A tryptophan on one of the target's helices anchors this site, together with neighboring aromatic residues, an N-terminal stretch and a few charged side chains. The target is a putative zinc ribbon domain-containing protein from bacteria, possibly a single domain of it, and the binder is a nanobody. All structures and outcomes here are model predictions, and experiments might show something different.

Target sequence: MSYAYCQSCARVIHNPRDLGTEADGSLNRDFCRRCYAEGCFTEPRLTRRQIISRIVPLWMKENNLTYREALVDVNHFISGLRRWQTHKTWT

Starting nanobody: QVQLVESGGGLVQAGDSLRLSCAASGRTGPFLFMGWFRQAPGKERERVASINSYPGEIDYADSVKGRFTISRDNAKRTLYLQMNTLKPEDTAVYYCAAGENVENEYWGQGTQVTVSS

Computed backbone of the complex, before any changes:
Amino acid sequence: MSYAYCQSCARVIHNPRDLGTEADGSLNRDFCRRCYAEGCFTEPRLTRRQIISRIVPLWMKENNLTYREALVDVNHFISGLRRWQTHKTWT
Amino acid sequence: QVQLVESGGGLVQAGDSLRLSCAASGRTGPFLFMGWFRQAPGKERERVASINSYPGEIDYADSVKGRFTISRDNAKRTLYLQMNTLKPEDTAVYYCAAGENVENEYWGQGTQVTVSS
């Protein structure tokens, strides 16, 4: 892979400085710094429905899609991310 | 399945401009990532400019900031790189890349850009 996707928000991570951090300061390669810091999700109560609702309007605008088209796309790529798979919580 | 085809490369003089195009074909939805990379002889491939489709963030390598502009036309599924004030150091093969979902990435065959003094 020439780049990594944040497994919480799907943003592409180009630089190690944008990676999330563990409590000891080491880098986490699954999540970006906006989503994961000091060993914890920055929004630990964020739900799958909430992240999808947040992304859909941006995806519509960026790709000139209808709401239903964007919802299909966003559901698809969010469901493939490690944070939003079958695990009940990440703590 | 997905194919990326670059065009617009060529031989130019320092100070000139070029516009690269990358046309995406094949059955696919929108990409999470699209970008331009370049590789000069004897050097590693480096990122030049990129667009994250969500939230539409654009990122440039420091060496090209202020001179290059990335853009895209979603209707035509085409990515562009406007390269102004070209320098001999910009000489490279330029590659278009796109990421579909978190698992797949696609690369074009590249287009040569040569900038003479």

Numbering runs sequentially along each chain and follows no antibody scheme. At the start, the binder's P30, L32, S53 and Y54 gather around the target's tryptophan, W59. Binder F33 rests on target Y3, V12 and H14, while binder E57 and R72 form salt bridges. Each design is built on the running best and compared with it.

L32F/E57I ranks worse. Binder L32, in CDR1, normally sits against the target's Y5, W59 and F77, and E57, in CDR2, pairs with target R11 and R34. The changes add bulk at one spot and remove a charge at the other. The resulting pose is too uncertain to tell which matters more.

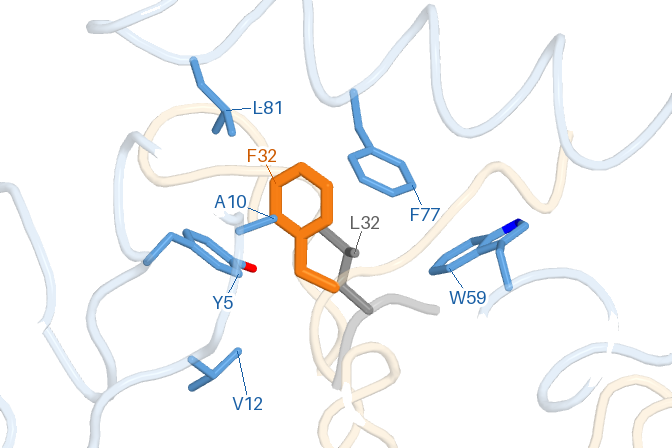
L32F is shown near target Y5, W59 and F77, with the old side chain gray, the new one orange and target residues blue. In every panel, a dashed line is a polar contact in that particular model; only those that persist from model to model count as bonds in the text.

With L32K/V102Y, predicted binding is weaker. Lysine brings a charge to the aromatic patch that leucine covers, and tyrosine enlarges a CDR3 residue that contacts target Y5 and L81. Either could disturb the fit, but no reliable pose emerges.

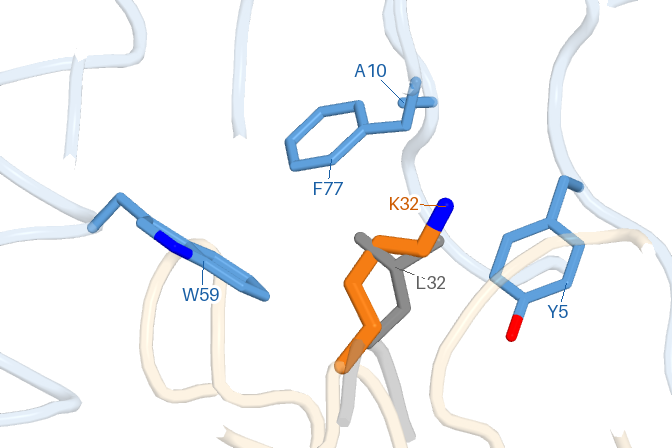
L32K is shown with target Y5, A10, W59 and F77.

N52Y is predicted to be deleterious. The original CDR2 asparagine lies against target V12, where a large ring may not fit. This remains a guess, since the modelled binding mode is uncertain.

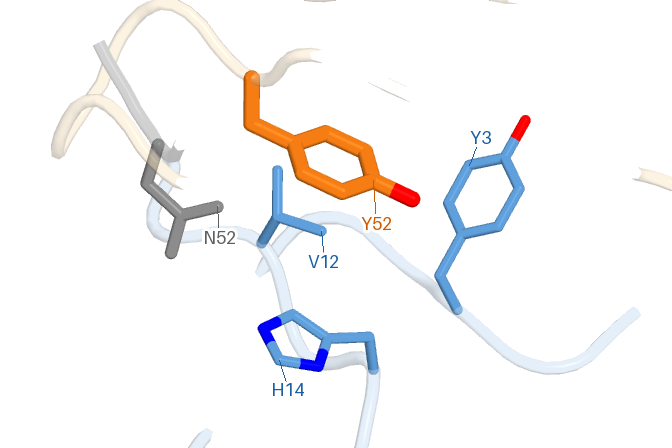
N52Y is shown beside target Y3, V12 and H14.

The predicted effect of A98P is negative. This alanine at the base of CDR3 only grazes target Y3, so its contacts explain little, and the variant has no dependable pose. Proline restricts the backbone and removes an amide hydrogen, which could distort the loop.

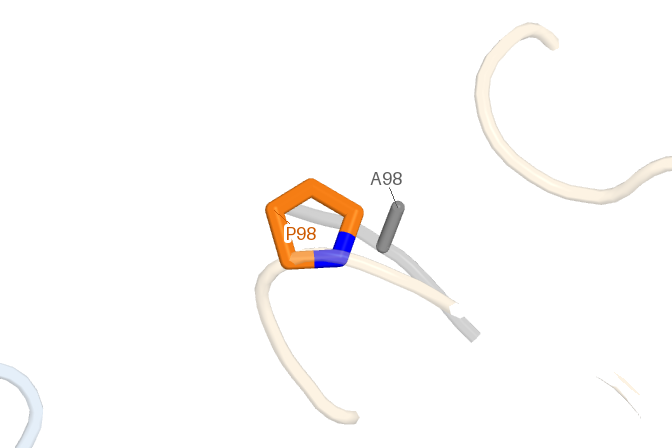
A98P is shown with no target residue close enough to draw.

L32S/P55G ranks worse. Serine offers little nonpolar surface to target Y5, W59 and F77, and glycine loosens CDR2 where proline lightly brushes target R11 and L58. The complex cannot be placed with confidence, and the two effects cannot be separated.

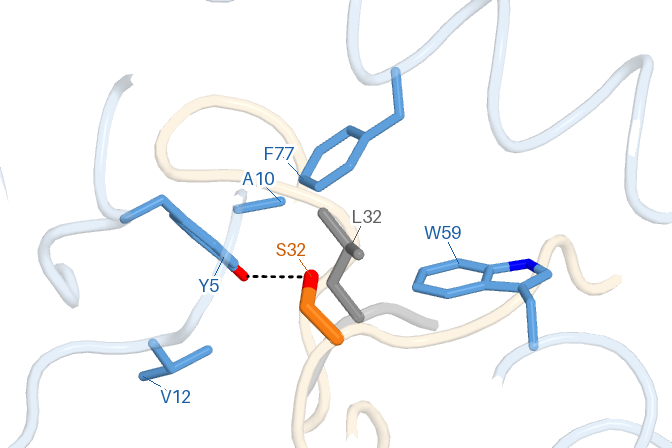
L32S is shown among target Y5, V12, W59 and F77.

I51F leaves predicted binding essentially unchanged. The CDR2 isoleucine has no lasting contact with the target, whereas phenylalanine reaches target E62. A ring against a charged side chain apparently adds little, and I51 stays.

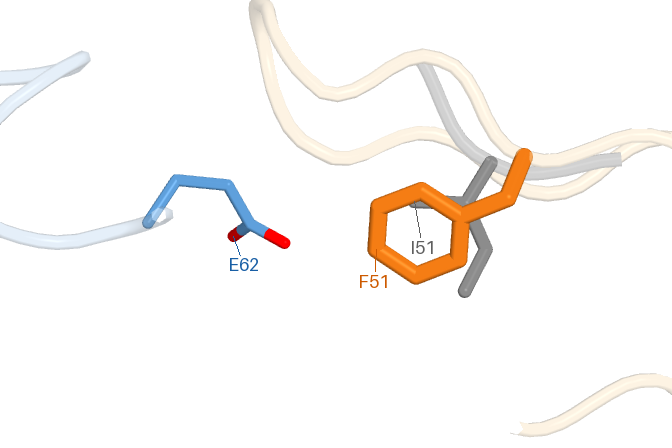
I51F is shown next to target E62.

L32F on its own ranks worse. Leucine's fit against target Y5, W59 and F77 gives way to an uncertain pose. Because the change stands alone, it suggests that being hydrophobic is not enough here and that the patch suits leucine's size and shape better than a rigid ring.

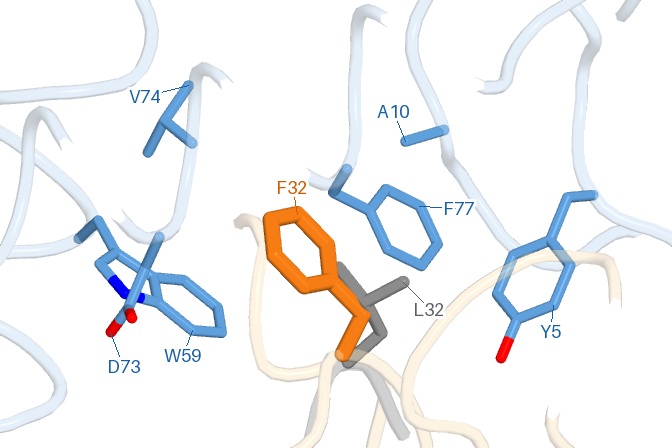
L32F is shown with target Y5, A10, W59 and F77.

S50I is predicted to be neutral. In CDR2, serine's hydrogen bond to target H14 becomes a nonpolar contact with the same residue. Binder F33 loses touch with H14, and binder E105 with target M1. The trade seems to even out, and the starting design remains the running best.

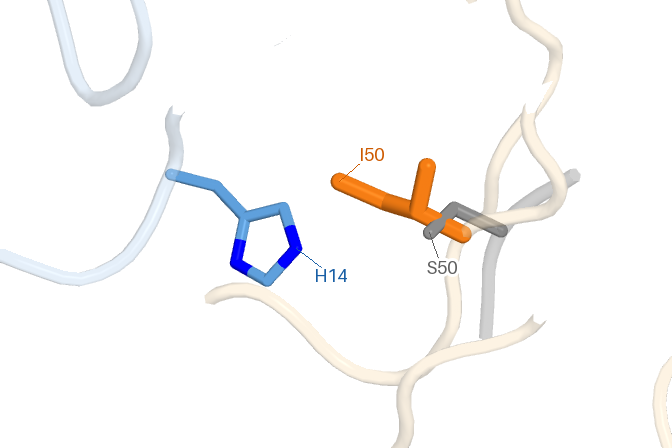
S50I is shown beside target H14.

For L32A/Y54R, predicted binding is far weaker. Alanine shortens the side chain facing target Y5, W59 and F77, while arginine replaces a CDR2 ring that lies on target I55, L58 and W59. Stripping nonpolar cover from both sides of W59 is a plausible cause, though there is no trustworthy pose to confirm it.

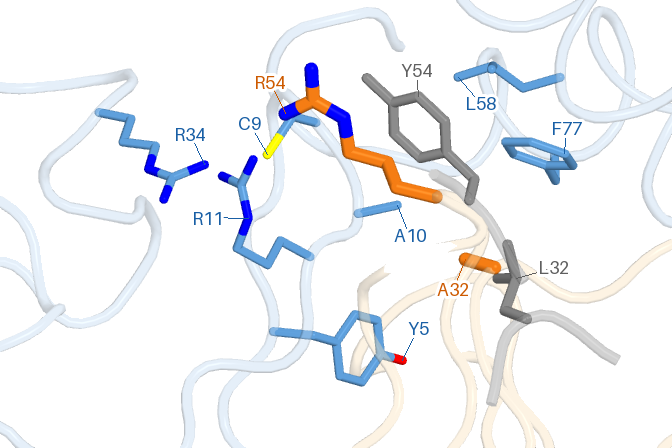
Y54R and L32A are shown with target Y5, R11, R34, L58 and F77.

G29R ranks better. The CDR1 glycine makes no consistent contact, but arginine reaches a target helix and forms a salt bridge with D73. The gain probably comes from pairing with this acid without giving up a side chain that was already in use. R29 is carried forward.

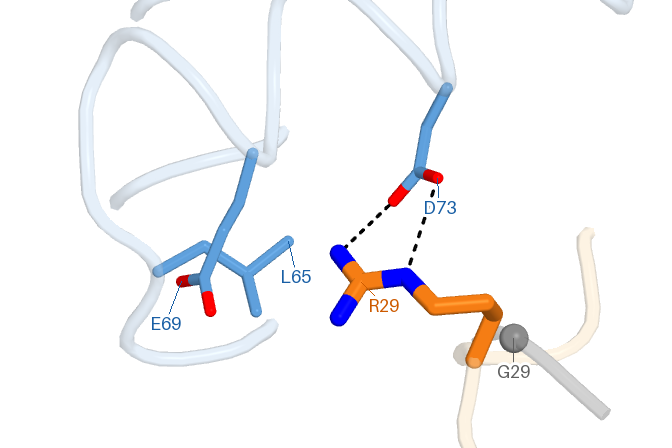
G29R is shown with target L65, E69 and D73.

Predicted binding is about the same with E105D. Both acids at this CDR3 position rest against target Y3, so shortening the side chain keeps the charge and the contact. The running best retains E105.

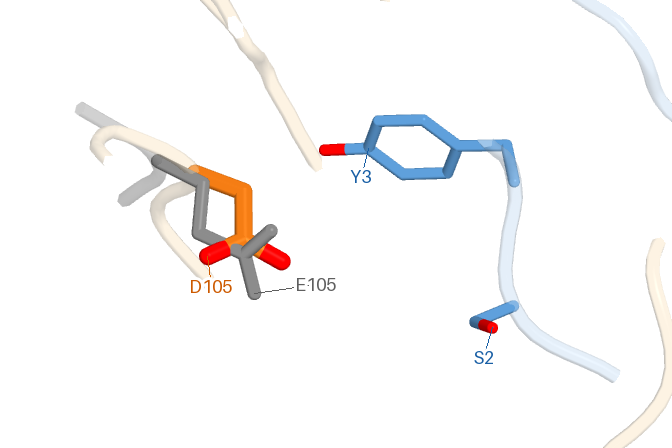
E105D is shown near target S2 and Y3.

F33V is predicted to be beneficial. In the running best, this CDR1 phenylalanine touches target Y3, Y5, V12 and H14. Valine gives up H14 and keeps the rest. Meanwhile, binder G35 and A97 gain backbone hydrogen bonds to target Y3, and A97 also presses against it. The smaller side chain seems to let the target's N-terminal stretch settle closer to the nanobody. V33 joins R29 in the running best.

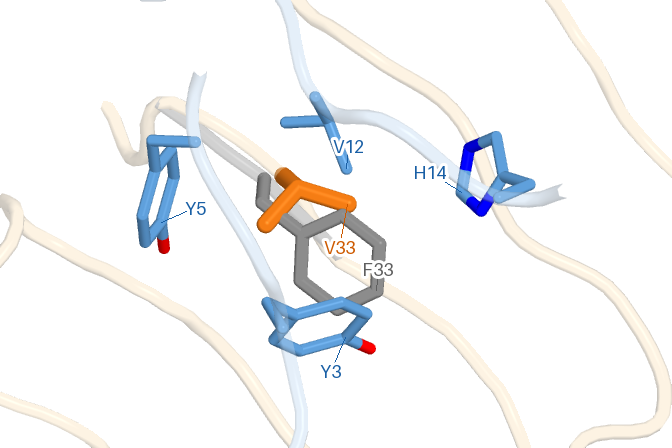
F33V is shown with target Y3, Y5, V12 and H14.

G35F ranks worse. Phenylalanine contacts target Y3 and H14, but glycine's backbone hydrogen bond to Y3 disappears. Binder V33 also loses Y3, and framework F37 loses both S2 and Y3. The ring probably occupies space that the target's N-terminus needs, echoing the result at position 33.

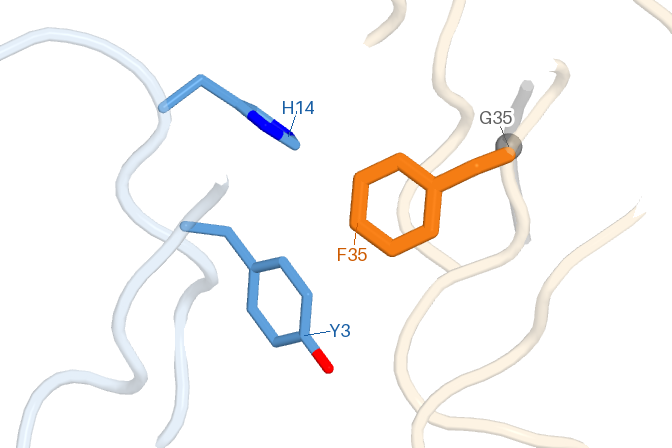
G35F is shown beside target Y3 and H14.

Predicted binding is reduced by Y54G. Tyrosine here spans target A10, R11, I55, L58 and W59, whereas glycine makes only glancing contact with L58, W59 and E62. Removing the side chain likely leaves this surface uncovered, with nothing to compensate.

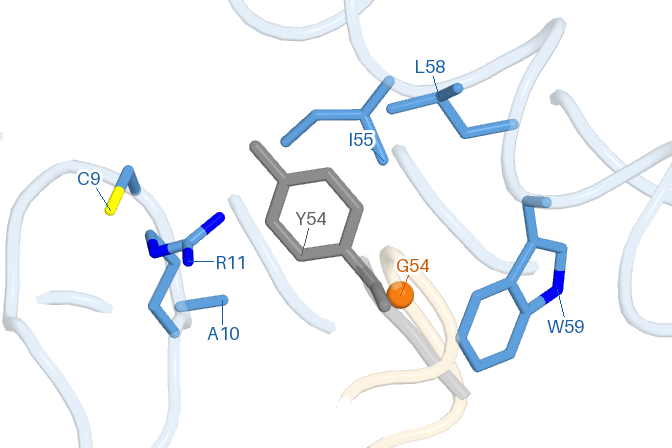
Y54G is shown with target A10, R11, I55, L58 and W59.

The predicted effect of Y54N/N101F is positive. Asparagine gives up much of tyrosine's broad contact, but stays on target W59 and forms a hydrogen bond to the backbone of C9. In CDR3, N101 only skims target M1, Y5, H76 and F77, whereas phenylalanine settles on H76 and F77, a natural match for an aromatic ring.

Elsewhere, binder P30 picks up target L65 and V102 picks up L81. Binder R29 loses target H76, and S50 still touches H14 but without its hydrogen bond. Neither change is tested alone, so the credit belongs to the pair, and both are carried forward.

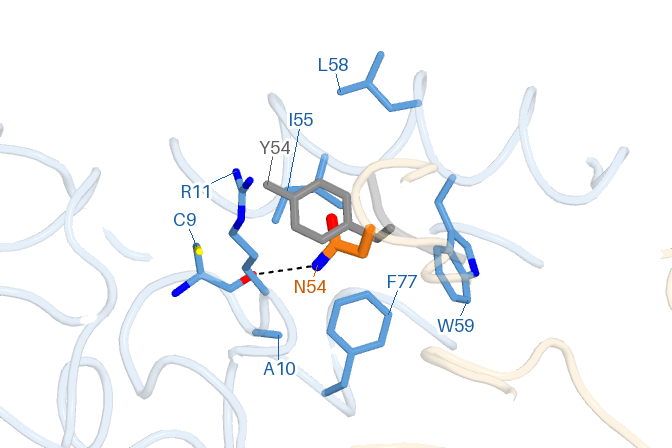
Y54N is shown with target C9, A10, I55, W59 and F77.

N54M ranks worse. Methionine lies against target A10, I55, W59 and F77 but cannot make asparagine's hydrogen bond to the C9 backbone. Binder N74 gains a hydrogen bond to the backbone of target E62, and binder S50 loses H14. In this background, the specific polar contact appears to be worth more than broader nonpolar coverage, so N54 stays.

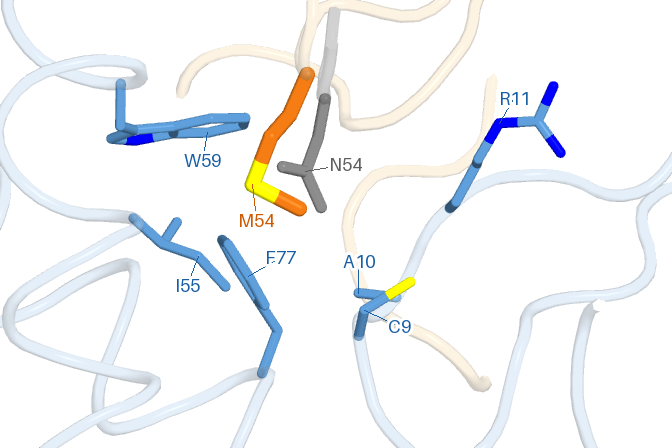
N54M is shown among target C9, A10, I55, W59 and F77.

With S50N/G99E, predicted binding is weaker. Asparagine turns serine's simple contact with target H14 into a hydrogen bond and also touches Y3. In CDR3, glycine scarcely meets target Y3 and Y5, whereas glutamate contacts M1, Y3 and Y5 and forms hydrogen bonds to Y5 and the backbone of S2 and Y3. Binder E105 also gains a hydrogen bond to target S2.

Against these gains, binder V33 loses target Y5, binder D59 loses its hydrogen bond to N15, and A97 loses its backbone bond to Y3. The new contacts may displace better ones or bury a charge at some cost, but neither change can be singled out.

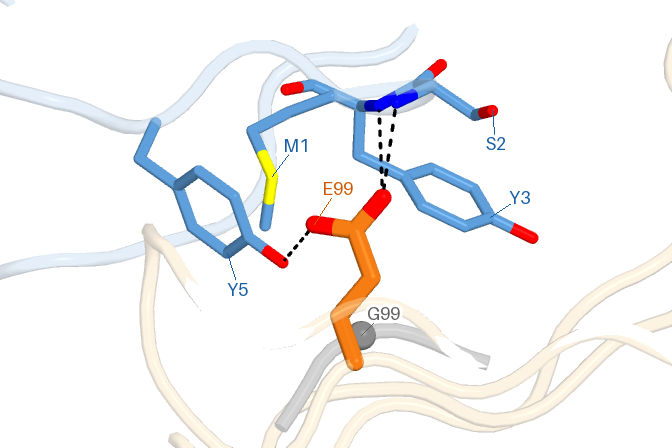
G99E is shown with target M1, S2, Y3 and Y5.

The best design overall is G29R/F33V/Y54N/N101F. It ranks far better than the start, and its interface is predicted with confidence.

Final nanobody: QVQLVESGGGLVQAGDSLRLSCAASGRTRPFLVMGWFRQAPGKERERVASINSNPGEIDYADSVKGRFTISRDNAKRTLYLQMNTLKPEDTAVYYCAAGEFVENEYWGQGTQVTVSS

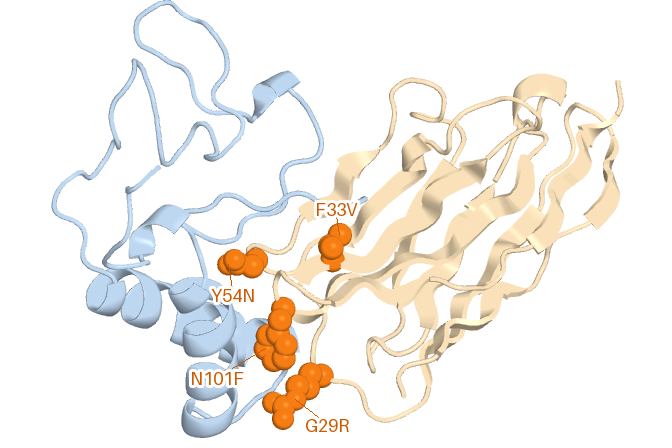
The whole final complex is shown with the target pale blue, the binder pale orange and side chains that differ from the start as orange spheres.

The predictions favor a binder that fits closely around the target's Y5, W59 and F77. Leucine at binder position 32 serves this patch, with P30 and S53 also on W59 and V102 on Y5 and L81. Every design that replaces L32 ranks worse, although only phenylalanine is tested alone. At position 54, asparagine reaching the C9 backbone is preferred to methionine, and tyrosine to glycine. An aromatic residue at 101, facing target H76 and F77, is favored in combination with N54.

Near the target's N-terminus, the predictions favor leaving room: valine at binder position 33 and glycine at 35 accompany backbone hydrogen bonds to Y3. Around the edge, the modelled interface pairs opposite charges, with binder R29 on target D73, E57 on R11, and R72 and K76 on E62. Of these, only R29 is shown to help by a single change. Positions 50, 51 and 105 tolerate the single changes tried, without gain. The predictions argue against large rings at 32, 33, 35 and 52, proline at 98, glycine at 54, and added contacts that come at the expense of the backbone bonds to target Y3.